Mutating a minibinder against a Clytia Tudor domain-containing protein

The starting design is a helical minibinder of 82 residues, set against a Tudor domain-containing protein from Clytia hemisphaerica, possibly just one domain of it.

Target sequence: MLKNGEHVAAIWLQDDGTYSWYLGVICDVYGDHANVSYLKQTDKVGVHWVFPEEVEVQQTSFEQIMASGFEVKYTQSGVRIRCSIEKAFAEELSN

Starting design: MKKYAEQLRKILEAMKEGGYKASAADKLDALLEQAAEAGELSNEVLGLGYQIVVAIRSSKKDEKLIERLAERLEEAIDEQEQ

The binder's third helix lies across the target's strands, touching Gly5, Ser37, Tyr74 and Ile81. The loop after it hydrogen bonds to target Glu54, and the fourth helix meets target Cys27 and Asp28. All structures and outcomes here are predicted by computer, and none has been measured. Each variant is compared with its parent, the best design up to that point.

Q: Do isoleucine in place of Ala55 and lysine in place of Leu65 strengthen the binder's hold on the target?

A: No, predicted binding is far weaker, and the parent stays. In the parent, Ala55 on helix 3 only grazes target Val55, while Leu65 on helix 4 rests on target Val55 and Val57. The variant cannot be placed with confidence. Crowding by isoleucine or a charge on this greasy patch could be responsible.

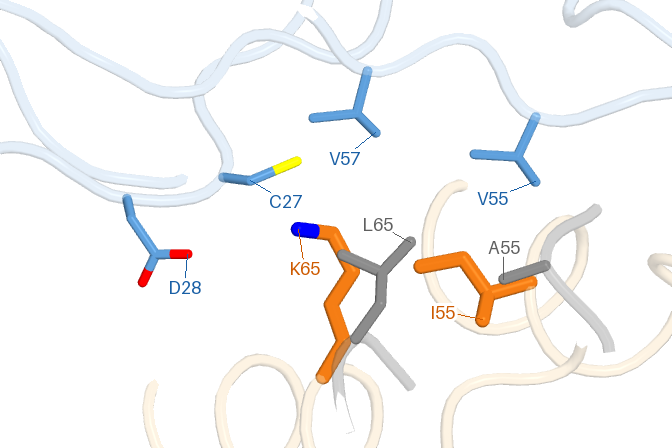
Isoleucine in place of Ala55 and lysine in place of Leu65, with old side chains gray, new ones orange, and target Cys27, Asp28, Val55 and Val57 blue. The close-ups each come from a single predicted structure, whose polar contacts are dashed; only those that persist from model to model count as bonds in the text.

Q: Is phenylalanine in place of Leu69 favourable or unfavourable for binding?

A: Favourable, by prediction, and this variant becomes the parent. Leu69 on helix 4 touches target Cys27, whereas phenylalanine reaches both Cys27 and Val55. The larger ring probably covers this nonpolar patch more fully. Contacts also shift elsewhere, including the loss of a salt bridge from binder Glu79 to target Lys3.

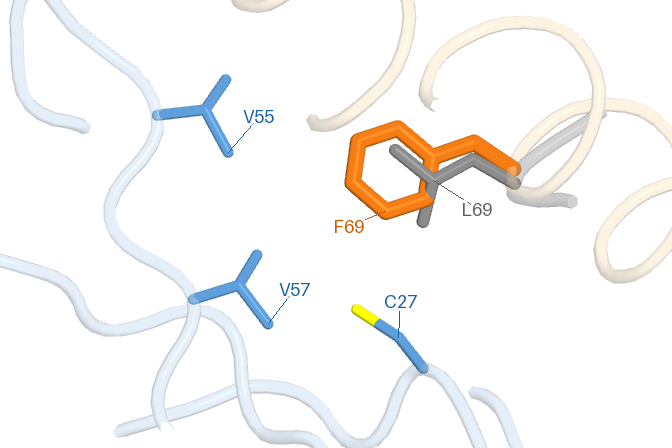
Phenylalanine in place of Leu69, beside target Cys27, Val55 and Val57.

Q: Is the variant with alanine in place of Ser58 better, worse or tied?

A: It is a predicted tie, so the parent is kept. Ser58, in the binder's loop, hydrogen bonds to target Glu54, and alanine simply rests against that residue. The hydroxyl seems to add little, perhaps because water can replace it.

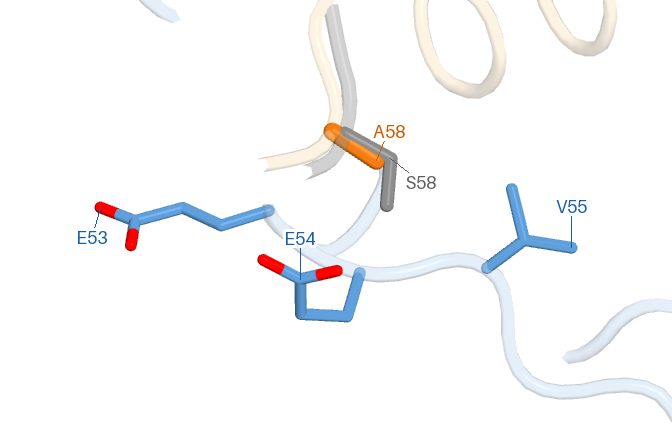
Alanine in place of Ser58, near target Glu53, Glu54 and Val55.

Q: How does the variant with alanine in place of Arg72 rank against the parent?

A: Far below it in predicted binding, and it is dropped. From helix 4, Arg72 leans on target Asn4, hydrogen bonds to the backbone of Cys27 and forms a salt bridge with Asp28. Alanine lacks the reach and charge for this, and no reliable binding arrangement emerges, which suggests the arginine is an anchor.

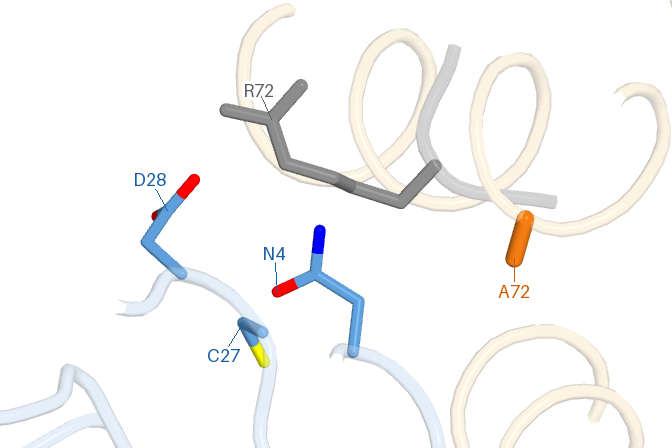
Alanine in place of Arg72, laid onto the parent's pose beside target Asn4, Cys27 and Asp28.

Q: Does glutamine in place of Ala36 strengthen binding?

A: Yes, predicted binding is stronger, and the mutation is carried forward. Ala36 on helix 2 scarcely reaches target Tyr74. Glutamine lies against it and hydrogen bonds to its backbone, so a longer polar side chain appears to bridge the gap to this strand. Binder Asn43 also gains a hydrogen bond to target His7.

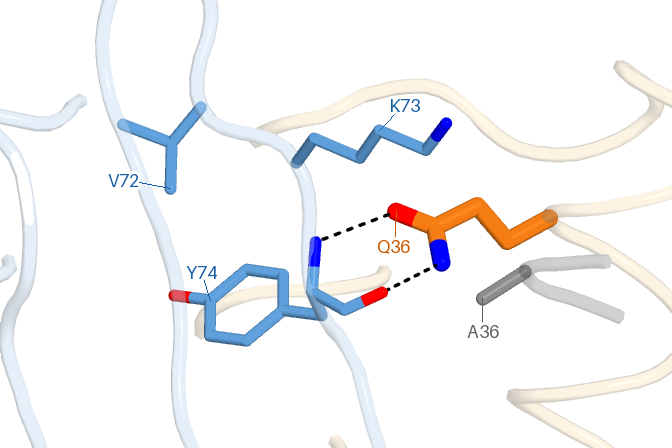
Glutamine in place of Ala36, with target Val72, Lys73 and Tyr74.

Q: Are tyrosines in place of Ser59 and Lys60 favourable or unfavourable?

A: Unfavourable for predicted binding, and neither is kept. Both original loop residues hydrogen bond to target Glu54 through their backbones, and Ser59 also uses its side chain. Tyr59 retains only the backbone bond, while Tyr60 hardly meets the glutamate. Bulky rings may disturb the loop's fit, though neither can be singled out.

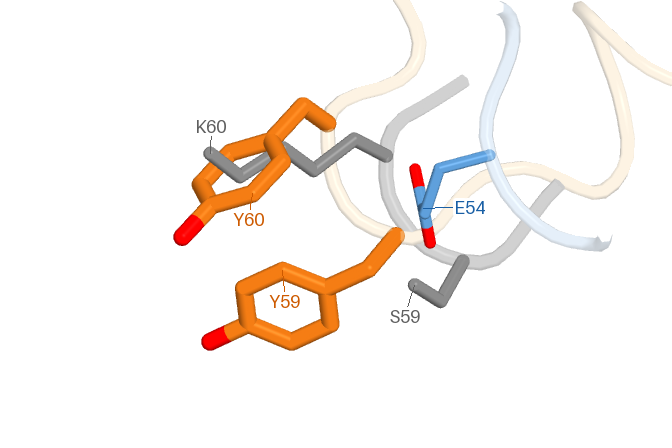
Tyrosines in place of Ser59 and Lys60, near target Glu54.

Q: Which tag suits lysine in place of Glu44: better, worse or tie?

A: Worse, by a wide predicted margin, so glutamate stays. Glu44 on helix 3 touches target Gly5 and Glu6, despite sharing the latter's negative charge. Lysine removes that apparent repulsion but touches only Gly5, and binder Asn43 loses target His7 and Glu71. Target Lys3 is also nearby and may make a positive charge unwelcome.

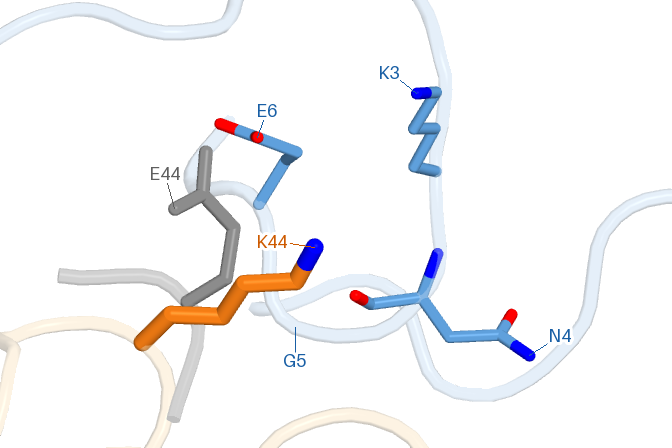
Lysine in place of Glu44, with target Lys3, Asn4, Gly5 and Glu6.

Q: Where does valine in place of Phe69 rank against the parent?

A: Below it in modelled binding, and phenylalanine remains. The ring spans target Cys27 and Val55, while the short valine makes no lasting contact with the target. Together with the earlier leucine, this suggests that a hydrophobic side chain here also needs enough reach.

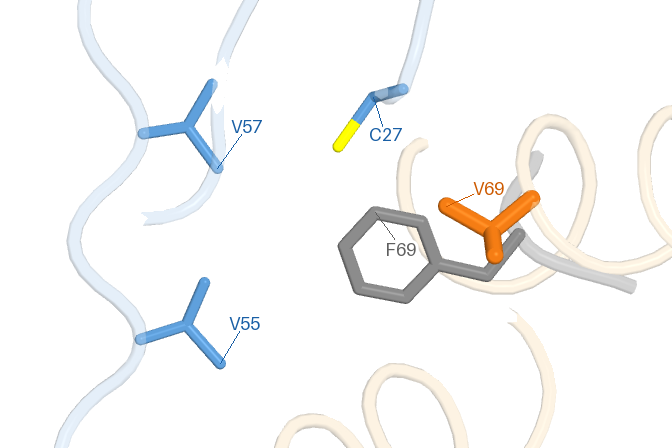
Valine in place of Phe69, with target Cys27, Val55 and Val57.

Q: Do arginine in place of Lys16 and tyrosine in place of Leu48 strengthen binding?

A: No, binding is predicted to weaken, and both are discarded. Position 16 on helix 1 has no stable target contact either way. Leu48 on helix 3 sits against target Asn4 and Gly5; tyrosine keeps Gly5 and hydrogen bonds to the backbones of Gly5 and Ile26. Bonds to target His7 and Gln76 disappear elsewhere, possibly outweighing that gain, but the two mutations' effects cannot be separated.

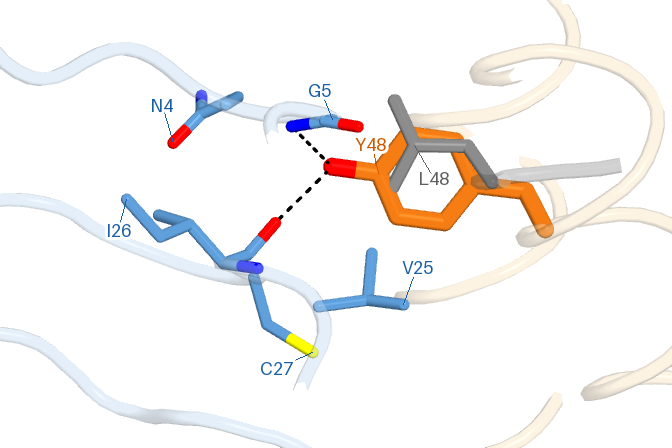
Tyrosine in place of Leu48, with target Asn4, Gly5 and Ile26.

Q: Is tyrosine in place of Arg72 favourable or unfavourable?

A: Strongly unfavourable in the prediction, so arginine stays. Tyrosine touches target Asn4, Cys27 and Asp28 and even hydrogen bonds to Asp28. However, it lacks arginine's salt bridge and its bond to the Cys27 backbone. Filling the space apparently cannot replace a positive group that donates hydrogen bonds in several directions.

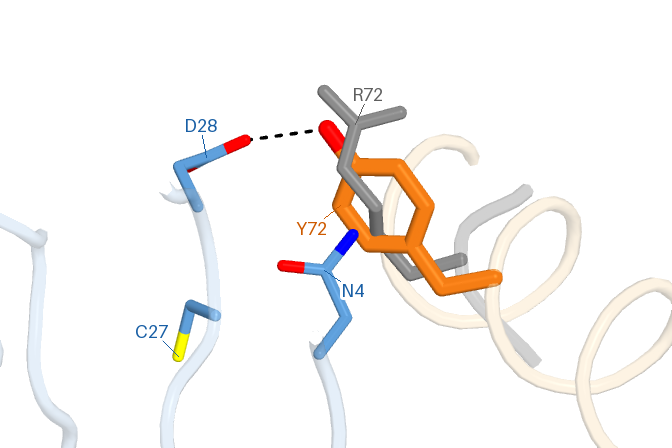
Tyrosine in place of Arg72, beside target Asn4, Cys27 and Asp28.

Q: With glutamine in place of Asn43 and alanine in place of Ser58, is the variant better, worse or tied?

A: Better in predicted binding, and both mutations join the parent. On helix 3, Gln43 keeps asparagine's contacts with target Glu71 and Val72, including the bond to the Val72 backbone, but loses His7. Ala58 gives up the hydrogen bond to target Glu54. These contacts do not explain the gain. Alanine alone ties on an earlier parent, which hints that glutamine is responsible.

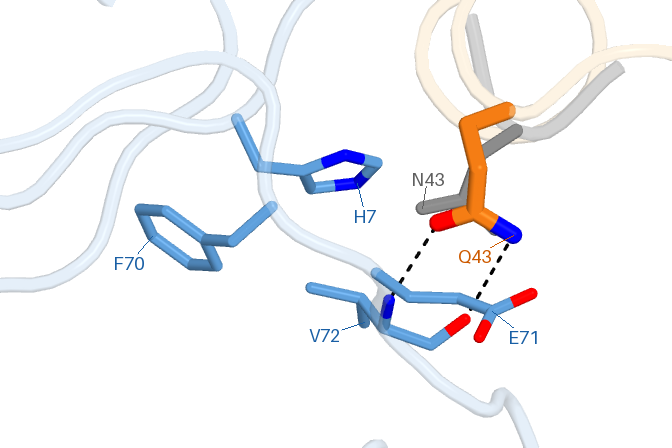
Glutamine in place of Asn43, with target His7, Phe70, Glu71 and Val72.

Q: How does isoleucine in place of Glu44 rank against the parent?

A: Far below it in computed binding, and it is set aside. Isoleucine still touches target Gly5 and Glu6 but loses glutamate's contact with Lys3. As with lysine, binder Leu48 also loses target Asn4. Removing the like charge again fails to help, perhaps because attraction to Lys3 matters more.

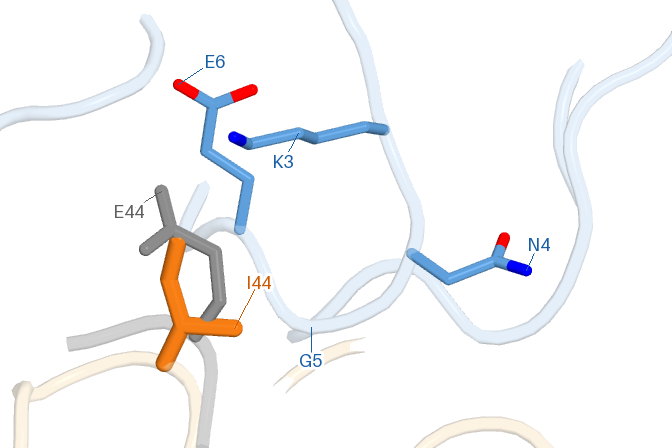
Isoleucine in place of Glu44, with target Lys3, Asn4, Gly5 and Glu6.

Q: Do serines in place of Asp29 and Glu44 strengthen binding?

A: No, predicted binding gets weaker, and the parent stands. Asp29 on helix 2 only brushes target Gln76 and Ile81, whereas Ser29 bonds to Gln76 through its own backbone. Ser44 keeps target Gly5 and hydrogen bonds to the backbone of Asn4, but loses Lys3 and Glu6. The new bonds apparently do not make up for what is removed.

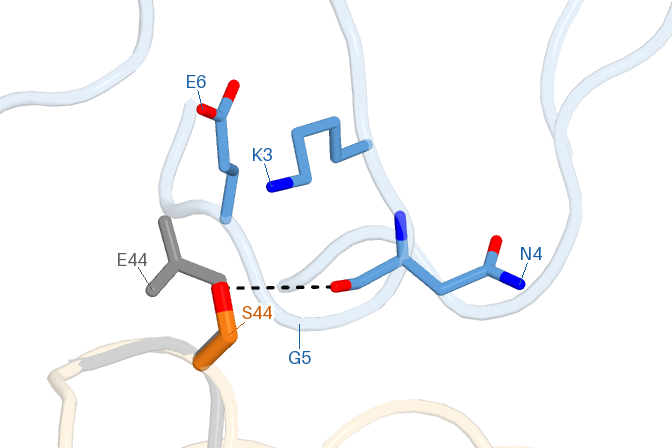
Serine in place of Glu44, with target Lys3, Asn4, Gly5 and Glu6.

Q: Is arginine in place of Gln51 favourable or unfavourable?

A: Unfavourable, as modelled, so glutamine is retained. Arginine preserves this helix 3 position's hydrogen bond to target Ser37 and adds contact with target Phe51 and Val55. Meanwhile, binder Ser59 and Lys60 lose their bonds to target Glu54. Making room for the longer side chain may cost the loop its grip.

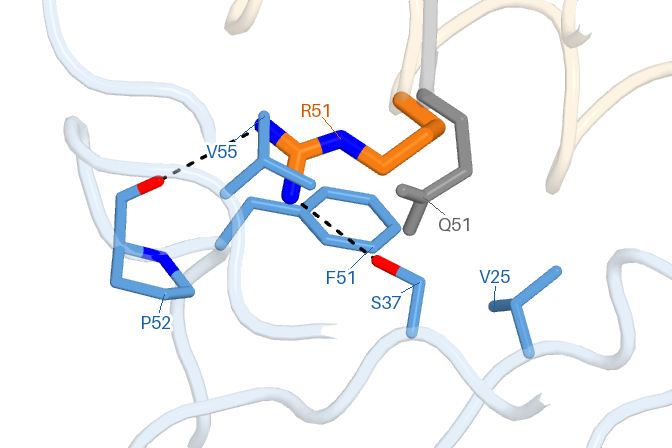
Arginine in place of Gln51, with target Ser37, Phe51 and Val55.

Q: Is serine in place of Asp29, on its own, better, worse or a tie?

A: A tie in predicted binding, and it is not carried forward. Serine turns a glancing contact with target Gln76 into a hydrogen bond, and binder Arg57 gains one to the backbone of target Val79, with no evident benefit. This points to the loss of Glu44 as the cost in the double serine variant.

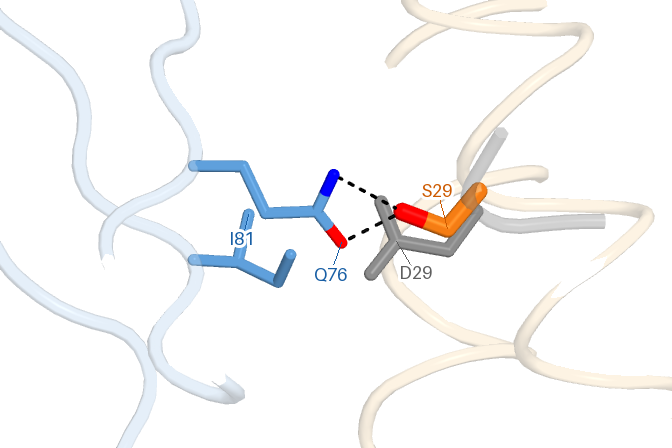
Serine in place of Asp29, near target Gln76 and Ile81.

Q: Where does aspartate in place of Glu67 rank against the parent?

A: Level with it in the prediction, leaving the parent unchanged. Neither side chain at this helix 4 position stays in touch with the target, and the charge is the same, so the interface probably feels little difference.

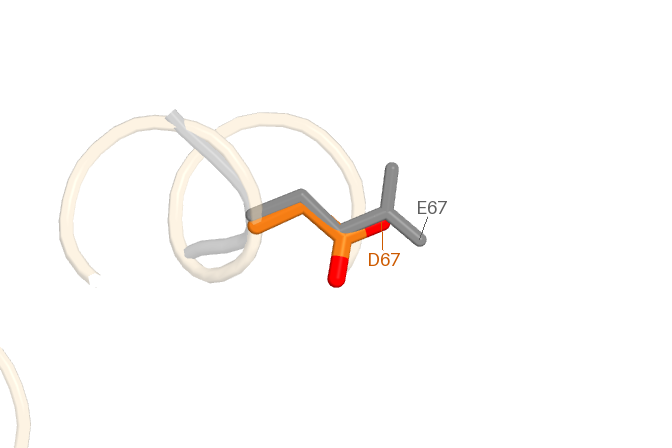
Aspartate in place of Glu67, with no target residue close enough to draw.

Q: Does alanine in place of Arg72 strengthen the binding of the present parent?

A: No, predicted binding is far weaker, and arginine is kept. The contacts with target Asn4, Cys27 and Asp28 vanish at this position, and the binder sits differently on the target. The mutations accepted since the earlier alanine variant do not seem to make this anchor dispensable.

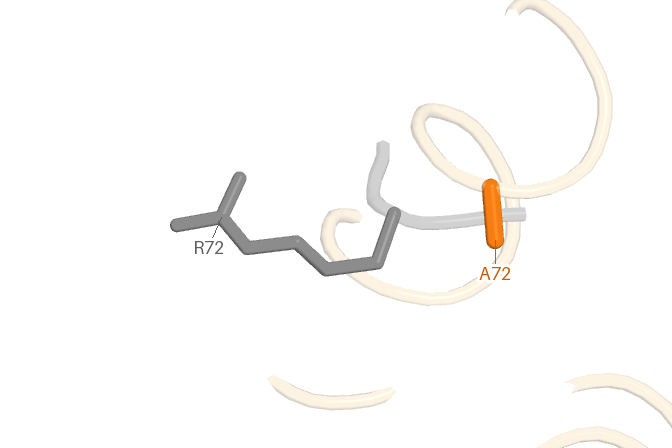
Alanine in place of Arg72, with the parent laid onto the variant's pose and no target residue close enough to draw.

Q: Are glutamine in place of Tyr50 and glutamate in place of Ala58 favourable or unfavourable?

A: Highly unfavourable for predicted binding, and both are dropped. Tyr50 on helix 3 nestles against target Tyr74 and Ile81, while Ala58 skims target Glu53 and Glu54. The variant has no dependable placement. Lost aromatic packing, repulsion from those acidic residues, or both could account for it.

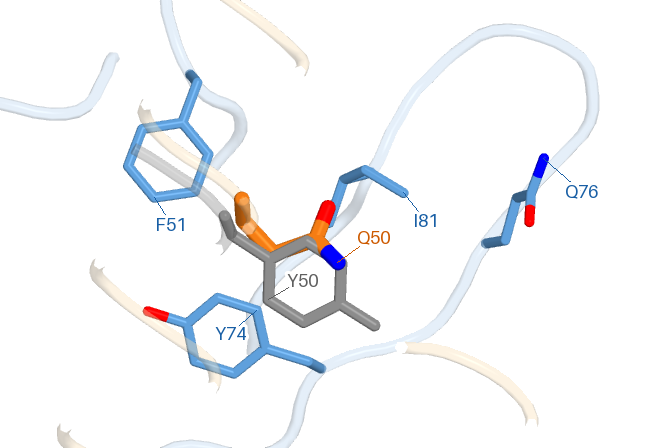
Glutamine in place of Tyr50, with target Phe51, Tyr74, Gln76 and Ile81.

Q: Is the variant with phenylalanine in place of Leu46 better, worse or tied?

A: Worse, by prediction, so leucine stays. Leu46 on helix 3 lightly touches target Tyr74, and phenylalanine makes fuller contact. Yet binder Glu44 loses target Glu6, and binder Leu48 loses target Asn4. The extra bulk may nudge the helix away from those partners.

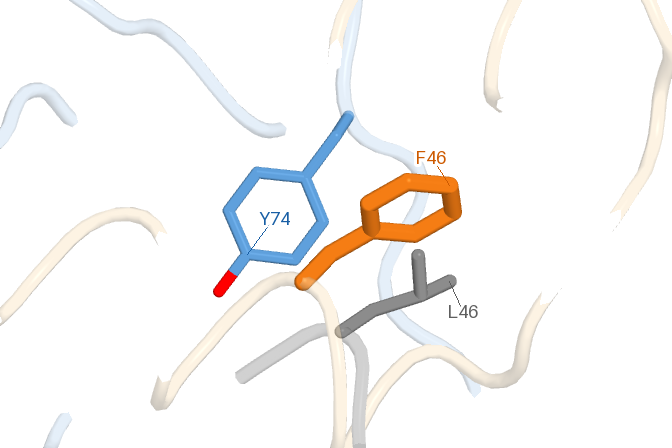
Phenylalanine in place of Leu46, beside target Tyr74.

The best design overall carries glutamine in place of Ala36, glutamine in place of Asn43, alanine in place of Ser58 and phenylalanine in place of Leu69. It is predicted to bind far better than the start, with a confidently modelled interface.

Final design: MKKYAEQLRKILEAMKEGGYKASAADKLDALLEQAQEAGELSQEVLGLGYQIVVAIRASKKDEKLIERFAERLEEAIDEQEQ

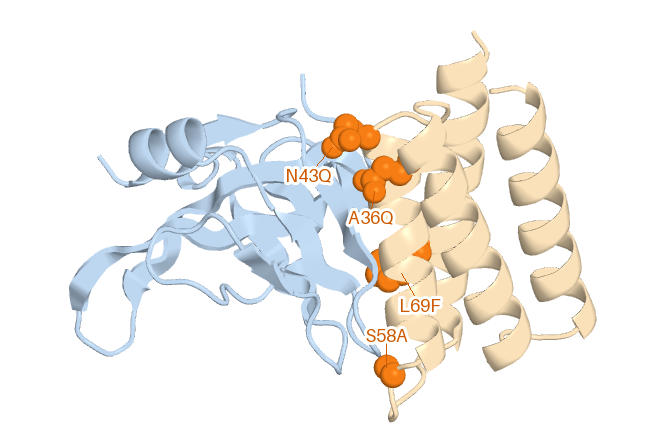
The whole final complex, with the target pale blue, the binder pale orange and side chains that differ from the start as orange spheres.

On the binder's helix 4, the predictions favour arginine at 72, facing target Asp28 and the Cys27 backbone, with Arg68 also pairing with Asp28. The neighbouring nonpolar patch of target Cys27 and Val55 prefers phenylalanine at 69 over leucine or valine, with binder Leu65 alongside. On helix 2 they favour glutamine at 36, long enough to reach the backbone of target Tyr74.

On helix 3 they favour glutamate at 44 despite the nearby like charge, glutamine over arginine at 51, and probably glutamine at 43. Binder Leu48, Tyr50 and the loop residues Ser59 and Lys60 look worth keeping, although that evidence comes from paired mutations. Positions 29, 58 and 67 tolerate the modest single mutations tried.

The predictions argue against replacing Arg72 or Glu44, shrinking Phe69, or adding bulk at 46 and 51, where a gain in local contact comes with losses elsewhere on the interface.